Nanobody contacts on a helical Hpt domain from Lachnospiraceae

The site considered here, on an Hpt domain-containing protein from Lachnospiraceae, poses a mixed chemical problem. It is almost entirely helical, and its surface sets exposed greasy side chains, several of them aromatic, among arginines, lysines and a few acids. A binder has to cover the greasy part without stranding polar groups there, and it has to meet the charged part with the right partners. The binder is a nanobody, a single antibody domain that reaches its target mainly through three loops, CDR1, CDR2 and CDR3. The structures are computed models, and every verdict on binding rests on computed interface scores, not on laboratory measurement.

Target sequence: MTLQELYEKLGGNYEGILERFGKEERIQRFVLLFLKDDSYDLFLGEFEKQNISEAFRAIHTLKGVCMNLGFEALFAPVNEITEALRREDLQKGEEWKESLVSEYKRHIELIRKYERECHGC

Starting nanobody sequence: QVQLVESGGGLVQAGGSLRLSCAASRSIDDFFFMGWYRQAPGKQRELVADIFLGGLADYADSVKGRFTIARDNAKNTAYLQMNSLKPEDTAVYYCNAHLLDDSPGDLWGQGTQVTVSS

Here is the predicted structure of the unmutated complex.
């Protein structure tokens, strides 16, 4: 699987990210580092505790990562939860949680598949 | 306009240590990454280390185990701790950053000279 094919399966913006970073090697490095990002796990933990301040910081971080990596499909639920928590609206944030979990798992699984199929990663 | 200012360079004997600083003119929470490149005379600029939003770091193979990159968000500063320095580490070290808000291109500092004598 190529990096472009990965982005097609993710529903991401490959052309935009290529224009931003210029080199596919840099993008590949950033995409693989996403597997090590802890923002998602931090968000879920703090959100379950109803710690709005820390949950907001975690989801806002994840929003920035999604924007910079061109993960548009994952960006959607991340942005909705970010705005909900900015208003301290836990109920609205909870409404988007299932969509976030589904999209995040799909992204991680596809990126791990890409990593296993990539020679020289 | 965003500025990056490096400091902490100098002359050091082989085996010694230096800590480089890169102070940003705005919150480094606004950066997708901050990092260090270096350029020796007659060579191309090469990646030394990056630190990303969330604290993940990546290193060039030639510096792994000797160099450590860190962020101090309260001071809007990235640090490069350089231990066990070698003459091959002699270069101008440049701070590099990329903003989260999709700004075009990389940001670069002016550079700081590191010289390692044998």
């Amino acid at each position: 699987m190529t990096l472009q094919e990965l982005y097609e399966k993710l529903g991401g913006n490959y052309e935009g990210i290529l224009e931003r970073f210029g080199k596919e090697e840099r993008i590949q490095r950033f995409v693989l580092l996403f597997l090590k990002d802890d923002s998602y796990d931090l968000f879920l933990g703090e959100f379950e505790k109803q710690n709005i301040s820390e949950a907001f910081r975690a989801i806002h971080t994840l929003k920035g990562v999604c924007m910079n990596l061109g993960f548009e499909a994952l960006f959607a639920p991340v942005n909705e939860i970010t705005e909900a928590l900015r208003r301290e609206d836990l109920q609205k944030g909870e409404e988007w949680k299932e969509s976030l979990v589904s999209e995040y798992k799909r992204h991680i699984e596809l990126i791990r598949k890409y990593e296993r199929e990539c020679h020289g990663c | 306009q965003v500025q990056l200012v490096e400091s902490g360079g100098g002359l050091v004997q082989a085996g010694g240590s230096l800590r480089l600083s890169c102070a940003a003119s705005r919150s480094i929470d606004d950066f997708f990454f901050m990092g260090w490149y270096r350029q020796a005379p007659g060579k191309q600029r090469e990646l030394v280390a990056d630190i990303f939003l969330g604290g993940l770091a990546d290193y060039a193979d030639s510096v792994k185990g000797r160099f450590t990159i860190a962020r101090d968000n309260a001071k809007n500063t990235a640090y490069l701790q350089m231990n066990s320095l070698k003459p091959e580490d002699t270069a101008v070290y440049y701070c590099n950053a990329h903003l989260l808000d999709d700004s075009p291109g990389d940001l670069w500092g002016q550079g700081t000279q590191v010289t390692v004598s044998s």

Both chains are numbered sequentially from their first residue, so the nanobody numbers follow no antibody scheme. On the target, the greasy surface includes Phe21, Phe30, Leu33, Phe34, Val65, Met67 and Leu69. Around it lie the basic residues Arg20, Arg26, Arg29 and Lys36, and the acidic Asp37 and Asp38. In the starting model, the binder's Phe32 and Phe33 in CDR1 and Phe52 in CDR2 cover much of the greasy surface, with Leu100 in CDR3 against Gly64. Binder acids pair with the arginines: Asp50 and Asp58 with Arg29, Asp102 with Arg20, and Asp106 with Arg26. This is the first working design.

Trial 1 makes the substitutions D50Y + D106E, and the pair ranks worse than the working design. Asp50, in CDR2, forms a salt bridge with target Arg29, and Asp106, in CDR3, forms one with target Arg26. The model gives neither new side chain a dependable placement. Tyr50 cannot carry the negative charge that Asp50 offered Arg29, which may be part of the cost, but Glu106 changes at the same time and the two effects cannot be separated. The starting design stays in place.

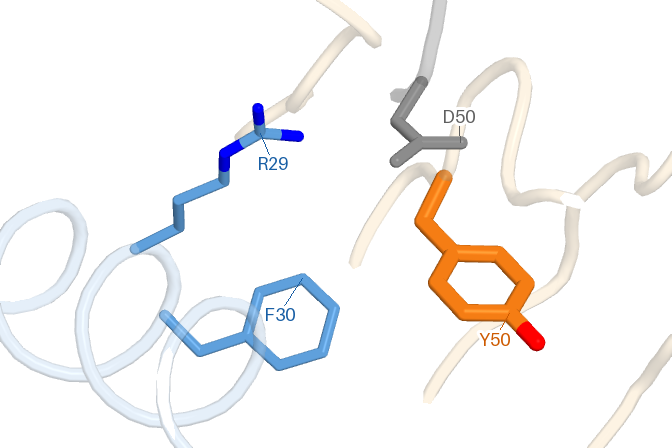
Close-up of D50Y, with the old side chain in gray, the new one in orange, and target residues Arg29 and Phe30 in blue. Each close-up shows one of several predicted models, with close polar atoms joined by dashes; some don't hold up in repeat predictions, and the text doesn't count them.

Trial 2 makes a single substitution in CDR1, F32Y, and is expected to be a weaker binder than the working design. Phe32 lies against target Phe21, Phe30, Asn68 and Leu69, a mostly greasy pocket. Tyr32 keeps the aromatic ring but adds a polar hydroxyl, and its placement is uncertain in the model. The likely reason is that this added polarity is poorly suited to such surroundings. Phe32 is retained.

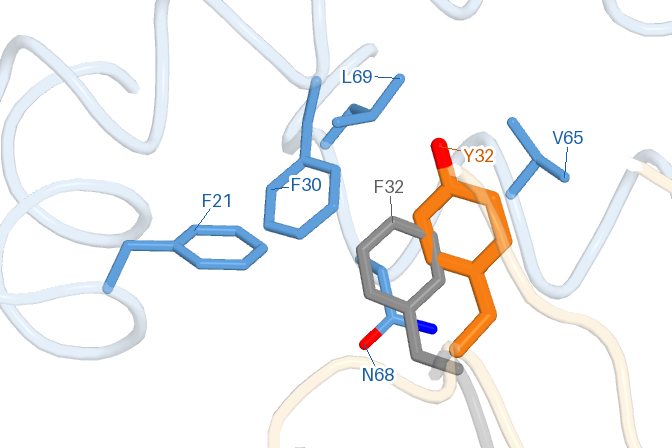
Close-up of F32Y beside target residues Phe21, Phe30, Val65, Asn68 and Leu69.

Trial 3 combines two CDR2 substitutions, F52M + L56D, and its predicted affinity is essentially unchanged. Phe52 packs against target Phe30 and Leu33, and Met52 covers the same two residues. Leu56 rests on Lys36 and Asp37, whereas Asp56 turns to Arg29, with a salt bridge and a backbone hydrogen bond, and also touches Leu33. Meanwhile the binder's Asp58 loses its own salt bridge with Arg29. The level result probably reflects one acid replacing another at the same arginine. Neither substitution is carried forward.

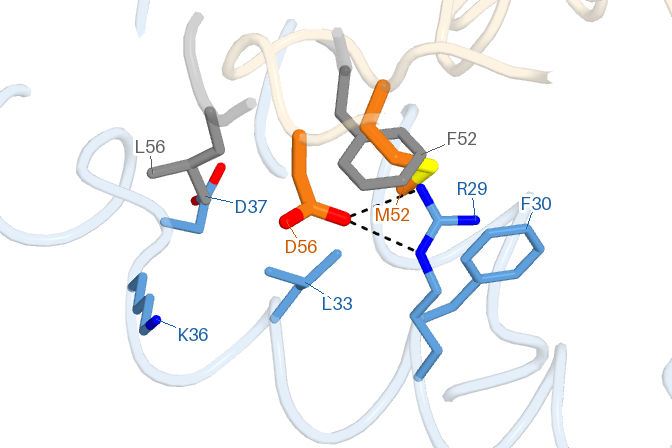
Close-up of F52M + L56D with target residues Arg29, Phe30, Leu33, Lys36 and Asp37.

Trial 4 tests F33L in CDR1, and the variant ranks about level with the working design. Phe33 packs on target Phe30, and Leu33 does the same, while the neighboring Phe32 loses its contact with Phe21. One greasy side chain replaces another here, so it seems that Phe30 does not need an aromatic partner at position 33. The working design keeps Phe33.

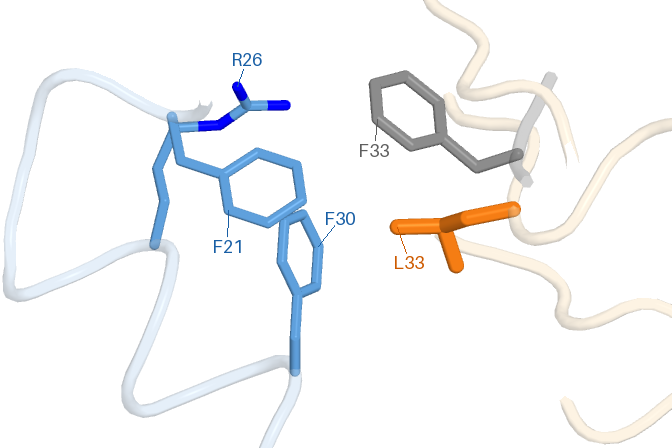
Close-up of F33L with target residues Phe21, Arg26 and Phe30.

Trial 5 pairs F52N in CDR2 with L99W in CDR3, and together they are expected to hurt binding. Phe52 covers target Phe30 and Leu33; Leu99 makes only slight contact with Asn68. Neither replacement settles into a reliable position in the model. Asn52 is polar where Phe52 met two greasy residues, a plausible source of the loss, though the much larger Trp99 could also contribute. Both substitutions are dropped.

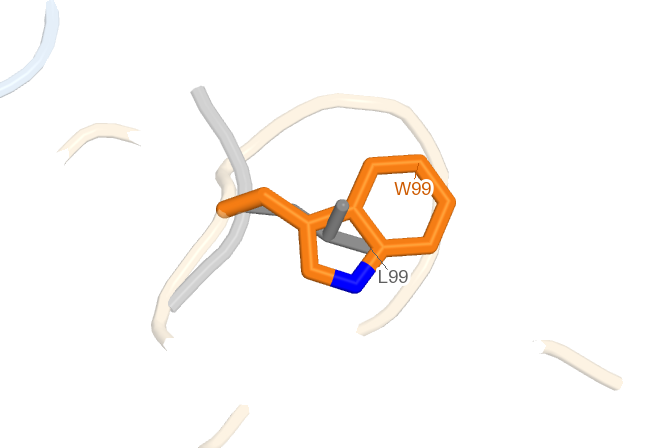
The L99W variant laid onto the earlier design's pose, where no target residue is close enough to be drawn.

Trial 6 joins F32L in CDR1 to D58Y in CDR2, and the predicted affinity decreases. Phe32 sits among target Phe21, Phe30, Asn68 and Leu69, and Asp58 forms a salt bridge with Arg29. The model places neither Leu32 nor Tyr58 with confidence. Leu32 gives up the aromatic ring and Tyr58 gives up the negative charge, and either could matter; the trial does not say which. The working design is still the starting sequence.

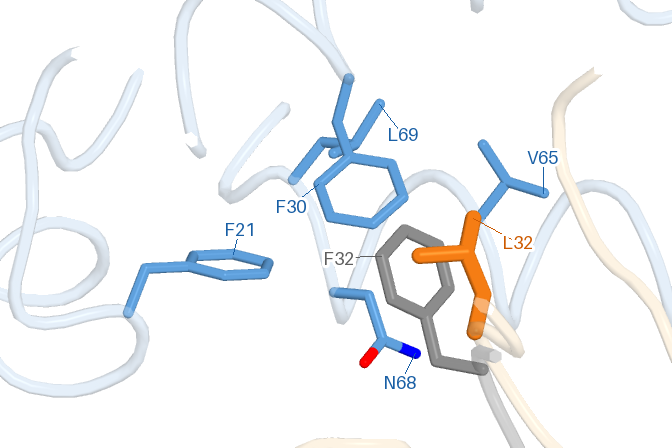
Close-up of F32L with target residues Phe21, Phe30, Val65, Asn68 and Leu69.

Trial 7 makes one substitution in CDR2, G54R, and this variant ranks better, so it becomes the working design. Gly54 has no lasting contact with the target. Arg54 forms a salt bridge with target Asp38 and a hydrogen bond to Ser39, and the binder's Asp102 also comes to rest on Met67. Opposite charges offer the simplest reading: Arg54 gives Asp38 a partner that the glycine could not.

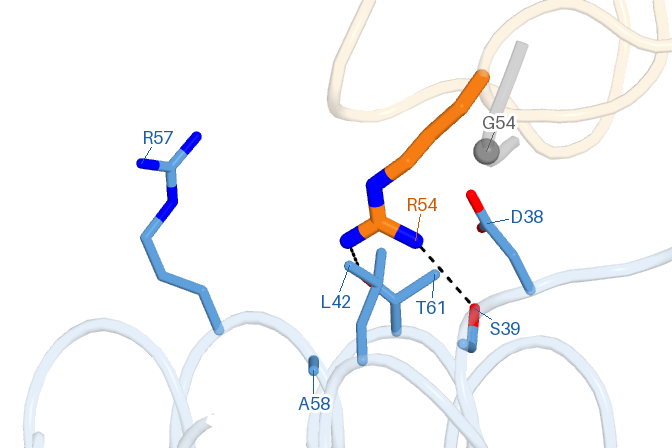
Close-up of G54R with target residues Asp38, Ser39, Leu42, Arg57, Ala58 and Thr61.

Trial 8 adds D58E in CDR2 and L100V in CDR3 to the G54R design, and the result is expected to be a weaker binder. Asp58 is now only loosely in touch with target Arg29, and Glu58 gains a salt bridge with it. Leu100 packs on Gly64 and makes a backbone hydrogen bond to Asn68; Val100 loses both and touches Thr61 instead. Nearby, Asp102 exchanges Met67 for a salt bridge with Lys63, Pro104 reaches Met67, and Phe32 leaves Phe21. The smaller Val100 may fill its place less well, but the paired change at 58 leaves that unproven. Neither substitution is kept.

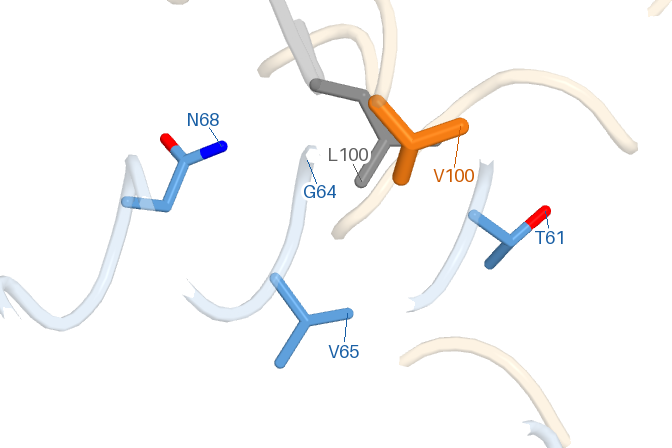
Close-up of L100V with target residues Thr61, Gly64, Val65 and Asn68.

Trial 9 combines F33G in CDR1 with D102E in CDR3, and the pair ranks worse. Phe33 packs on target Arg26 and Phe30, and Gly33 has no steady contact at all. Asp102 loses its salt bridge with Arg20 and most of its contact with Met67 when it becomes Glu102. Elsewhere the binder's Asp50 gives up its salt bridge with Arg29 and His98 leaves Arg20, while Pro104 moves onto Arg20. With no side chain, Gly33 cannot cover Phe30, which probably contributes, but Glu102 shares the trial. The G54R design continues.

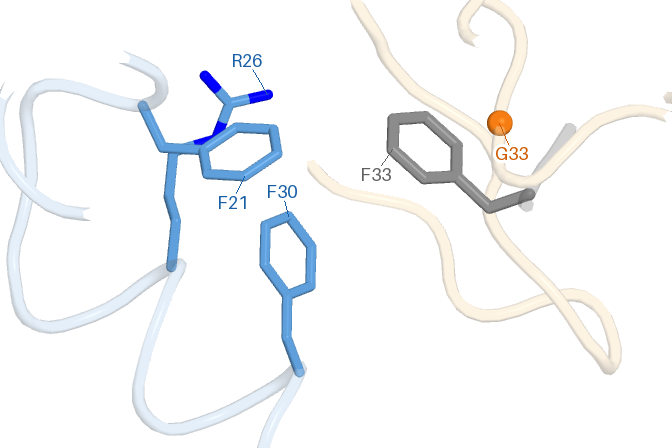
Close-up of F33G with target residues Phe21, Arg26 and Phe30.

Trial 10 pairs F33W in CDR1 with R54Q in CDR2, and the predicted affinity decreases by a large margin. Before the change, Phe33 lies on target Arg26 and Phe30, while Arg54 holds its salt bridge with Asp38 and its hydrogen bond to Ser39. Neither Trp33 nor Gln54 has a trustworthy placement. Gln54 has no charge to offer Asp38, a likely handicap, and the bulk of Trp33 may add to it. The trial cannot divide the loss between them, and both are set aside.

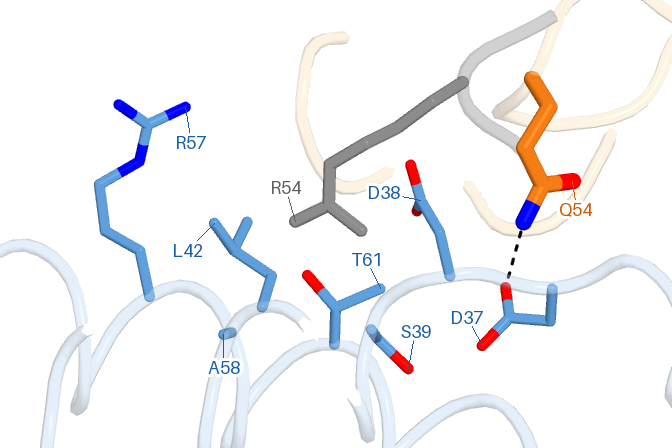
Close-up of R54Q with target residues Asp37, Asp38, Ser39, Leu42, Arg57, Ala58 and Thr61.

Trial 11 brings together L56A in CDR2 and D101G in CDR3, and the pair ranks better, replacing the working design. Ala56 still rests on target Lys36, as Leu56 did. Asp101 has only a faint contact with Asn68, whereas Gly101 makes backbone hydrogen bonds with the backbone of Gly64 and to Asn68. Arg54 now also packs on Asp38, and Leu100 reaches Thr61 and Val65. The new contacts around Gly101 may account for some of the gain, but no variant tests it without Ala56. Both go forward alongside Arg54.

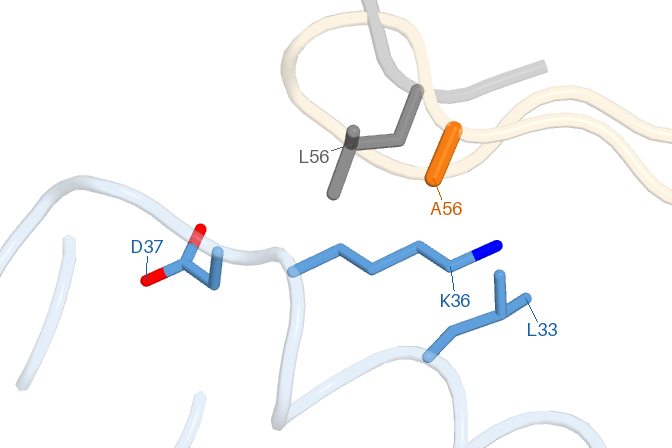
Close-up of L56A with target residues Leu33, Lys36 and Asp37.

Trial 12 makes L53I in CDR2, and this substitution leaves the predicted affinity about where it was. Leu53 touches target Thr61 and Val65; Ile53 keeps Thr61 only. Arg54 gains packing on Ser39 and Thr61, while Asp58 loses contact with Arg29 and Leu100 loses Thr61. Leucine and isoleucine are similar in size and equally greasy, which fits a level result. The working design keeps Leu53.

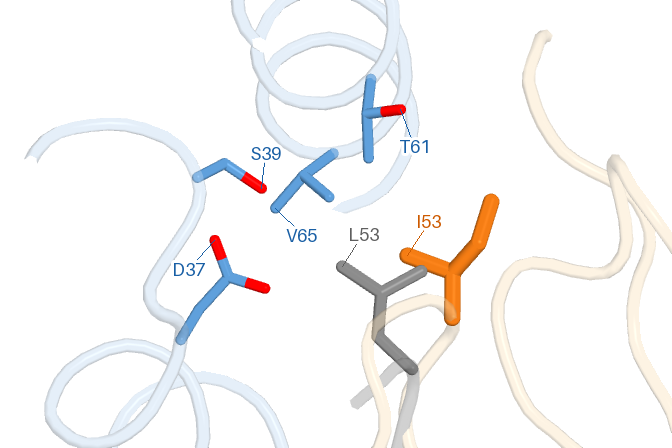
Close-up of L53I with target residues Asp37, Ser39, Thr61 and Val65.

Trial 13 makes R54F in CDR2, and the variant ranks far worse. Arg54 has a salt bridge with target Asp38 and also packs on Asp38 and Leu42. Phe54 touches Arg20 and Phe21 instead, because the whole nanobody is modelled in a different pose. Phenylalanine has no charge for Asp38, so the loss of that pairing is the likely reason, here with no second substitution to blur it. Arg54 stays.

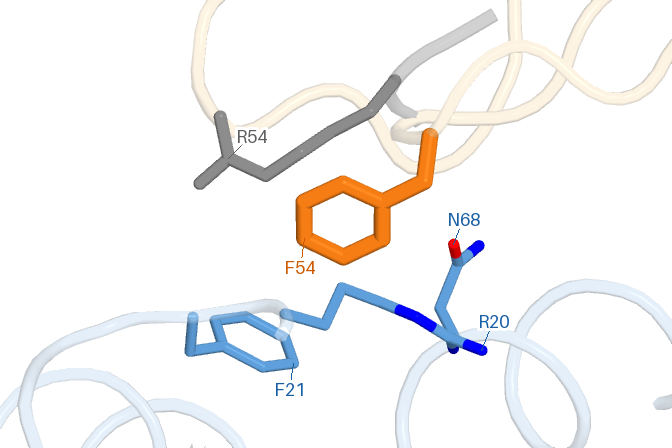
Close-up of R54F, the old binder laid onto the new pose, with target residues Arg20, Phe21 and Asn68.

Trial 14 combines R54K in CDR2 with L100F in CDR3, and the pair is expected to be a much weaker binder. Arg54 serves Asp38 and Leu42 as before, and Leu100 packs on target Thr61, Gly64 and Val65. The model commits to no position for either Lys54 or Phe100. Lys54 retains the positive charge, so lost charge cannot be the explanation; the larger Phe100 may fit poorly, but the pairing leaves this open. Neither change is adopted.

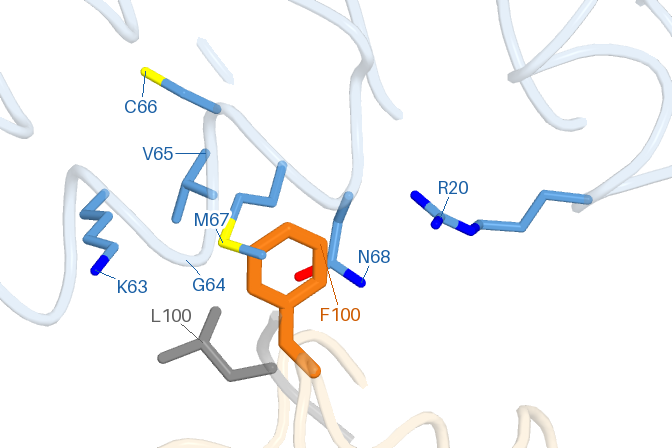
The L100F variant laid onto the earlier design's pose, with target residues Arg20, Lys63, Gly64, Val65, Cys66, Met67 and Asn68.

Trial 15 makes A56Y in CDR2, and it is expected to hurt binding severely. Ala56 packs on target Lys36 in the working design, and Tyr56 finds no dependable placement. Leucine was accommodated here in the starting design, so the probable trouble is the still greater size of tyrosine. Ala56 is kept.

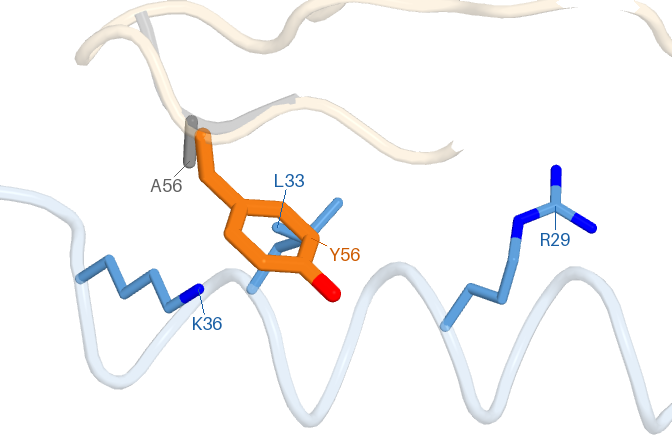
The A56Y variant laid onto the earlier design's pose, with target residues Arg29, Leu33 and Lys36.

Trial 16 pairs F32I in CDR1 with N96Q in CDR3, and the variant ranks far below the working design. Phe32 touches target Phe21, Phe30, Val65, Asn68 and Leu69, but Ile32 keeps only Val65 and Asn68. Asn96 has a hydrogen bond to Arg26 that Gln96 does not make, and the modelled pose shifts as a whole. The smaller, non-aromatic Ile32 probably covers too little of the greasy surface, though Gln96 may share in the loss. Both are discarded.

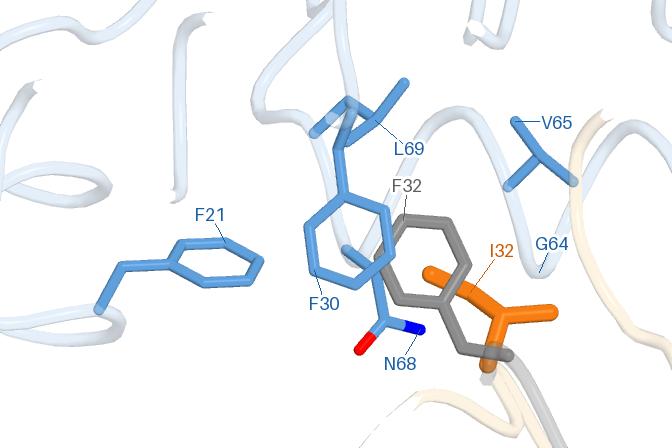
Close-up of F32I with target residues Phe21, Phe30, Gly64, Val65, Asn68 and Leu69.

Trial 17 combines F33A in CDR1 with L53I in CDR2, and the predicted affinity increases by a large margin, giving a new working design. Ala33 keeps contact with target Phe30 but leaves Arg26, and Ile53 keeps Thr61 but leaves Val65. Arg54 adds packing on Ser39 and Thr61, and Ala57 makes a backbone hydrogen bond to Lys36. Against this, Phe32 loses Phe21, Asp58 loses Arg29 and Leu100 loses Thr61. L53I alone was level on this same background, so the gain depends on Ala33, either by itself or together with Ile53. The contacts do not fully explain its size.

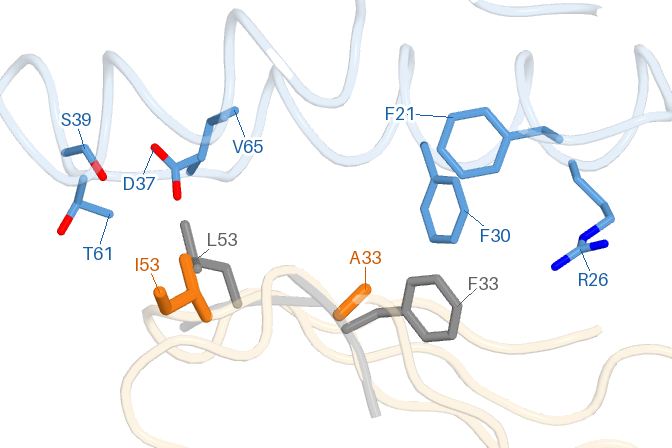
Close-up of L53I + F33A with target residues Phe21, Arg26, Phe30, Asp37, Ser39, Thr61 and Val65.

Trial 18 pairs F52T in CDR2 with D102E in CDR3, and the combination ranks far worse. Phe52 now spans target Phe30, Leu33, Phe34 and Asp37, and Asp102 packs on Met67. Neither Thr52 nor Glu102 is placed reliably. Thr52 is smaller and more polar than Phe52, so weaker coverage of the greasy surface is a reasonable inference, with some of the loss possibly due to Glu102. The working design does not change.

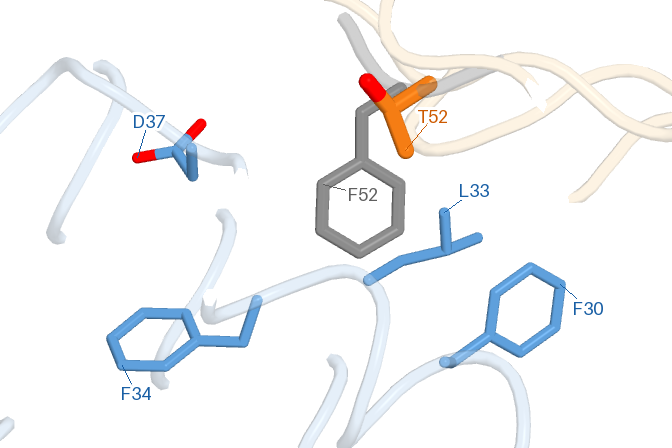
Close-up of F52T with target residues Phe30, Leu33, Phe34 and Asp37.

Trial 19 makes R54A in CDR2, and the variant is expected to be a far weaker binder. Arg54 packs on target Asp38, Ser39 and Thr61 and holds its salt bridge with Asp38. Ala54 merely grazes Asp37 and Asp38, and the backbone hydrogen bond from Ala57 to Lys36 disappears too. The absent charge, together with the much shorter side chain, probably explains the drop. Arg54 remains.

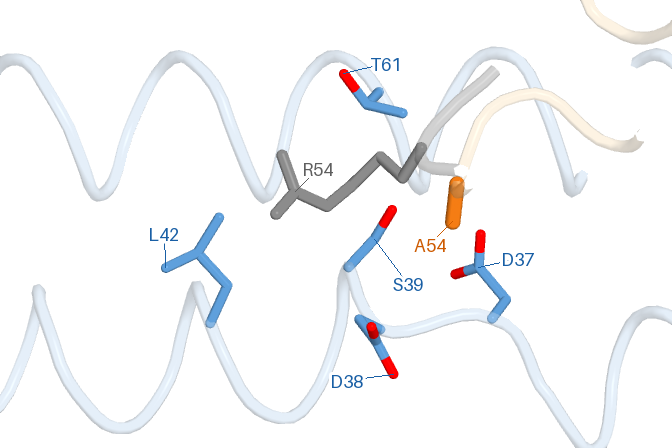
Close-up of R54A with target residues Asp37, Asp38, Ser39, Leu42 and Thr61.

The best design overall is therefore the one from trial 17, which carries F33A + L53I + G54R + L56A + D101G and ranks far better than the starting sequence. Its modelled interface is confident. Phe32 and Phe52 cover the greasy surface, and Arg54 holds Asp38. Asp50 pairs with Arg29, Asp58 with Lys36, and Asp106 with Arg26.

Final nanobody sequence: QVQLVESGGGLVQAGGSLRLSCAASRSIDDFFAMGWYRQAPGKQRELVADIFIRGAADYADSVKGRFTIARDNAKNTAYLQMNSLKPEDTAVYYCNAHLLGDSPGDLWGQGTQVTVSS

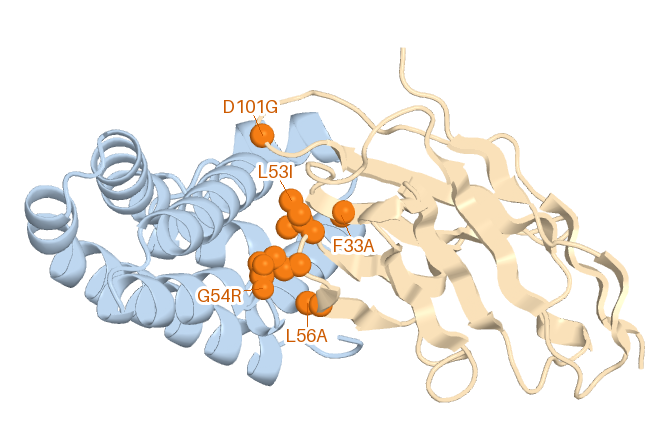
The whole final complex, with the target in pale blue, the binder in pale orange, and the side chains that differ from the start shown as orange spheres.

What this target wants from a binder, as far as the predictions go, is a greasy core with a well-placed positive charge beside it. Position 32 favors phenylalanine: tyrosine alone ranks worse, and leucine and isoleucine also fall short, though each came with a partner. Position 52 favors a large greasy side chain over Phe30 and Leu33. Methionine held level in a pair, while the pairs containing asparagine or threonine lost ground.

Position 54 is the clearest lesson. Arginine opposite Asp38 is predicted to help, and phenylalanine or alanine alone to hurt badly. Glutamine and lysine appear only in losing pairs, so whether lysine could serve remains unsettled.

Other positions reward restraint in size. At 33, alanine is part of the largest predicted gain and leucine is level, while glycine and tryptophan occur in losing pairs. At 56, alanine is acceptable and tyrosine is strongly disfavored. Position 53 takes leucine or isoleucine. Leucine at 100 is the safer choice, since the pairs with valine or phenylalanine there rank worse, and glycine at 101 is promising but was never separated from alanine at 56.

The acids at 50, 58 and 106 are best left to face the target's basic residues. The variants that altered them lost ground, but always with a second change, so their individual worth is unproven. The same doubt covers glutamate at 102 and glutamine at 96. Above all, the predictions favor avoiding polar groups against the greasy surface, excess bulk at 56, and the loss of arginine at 54.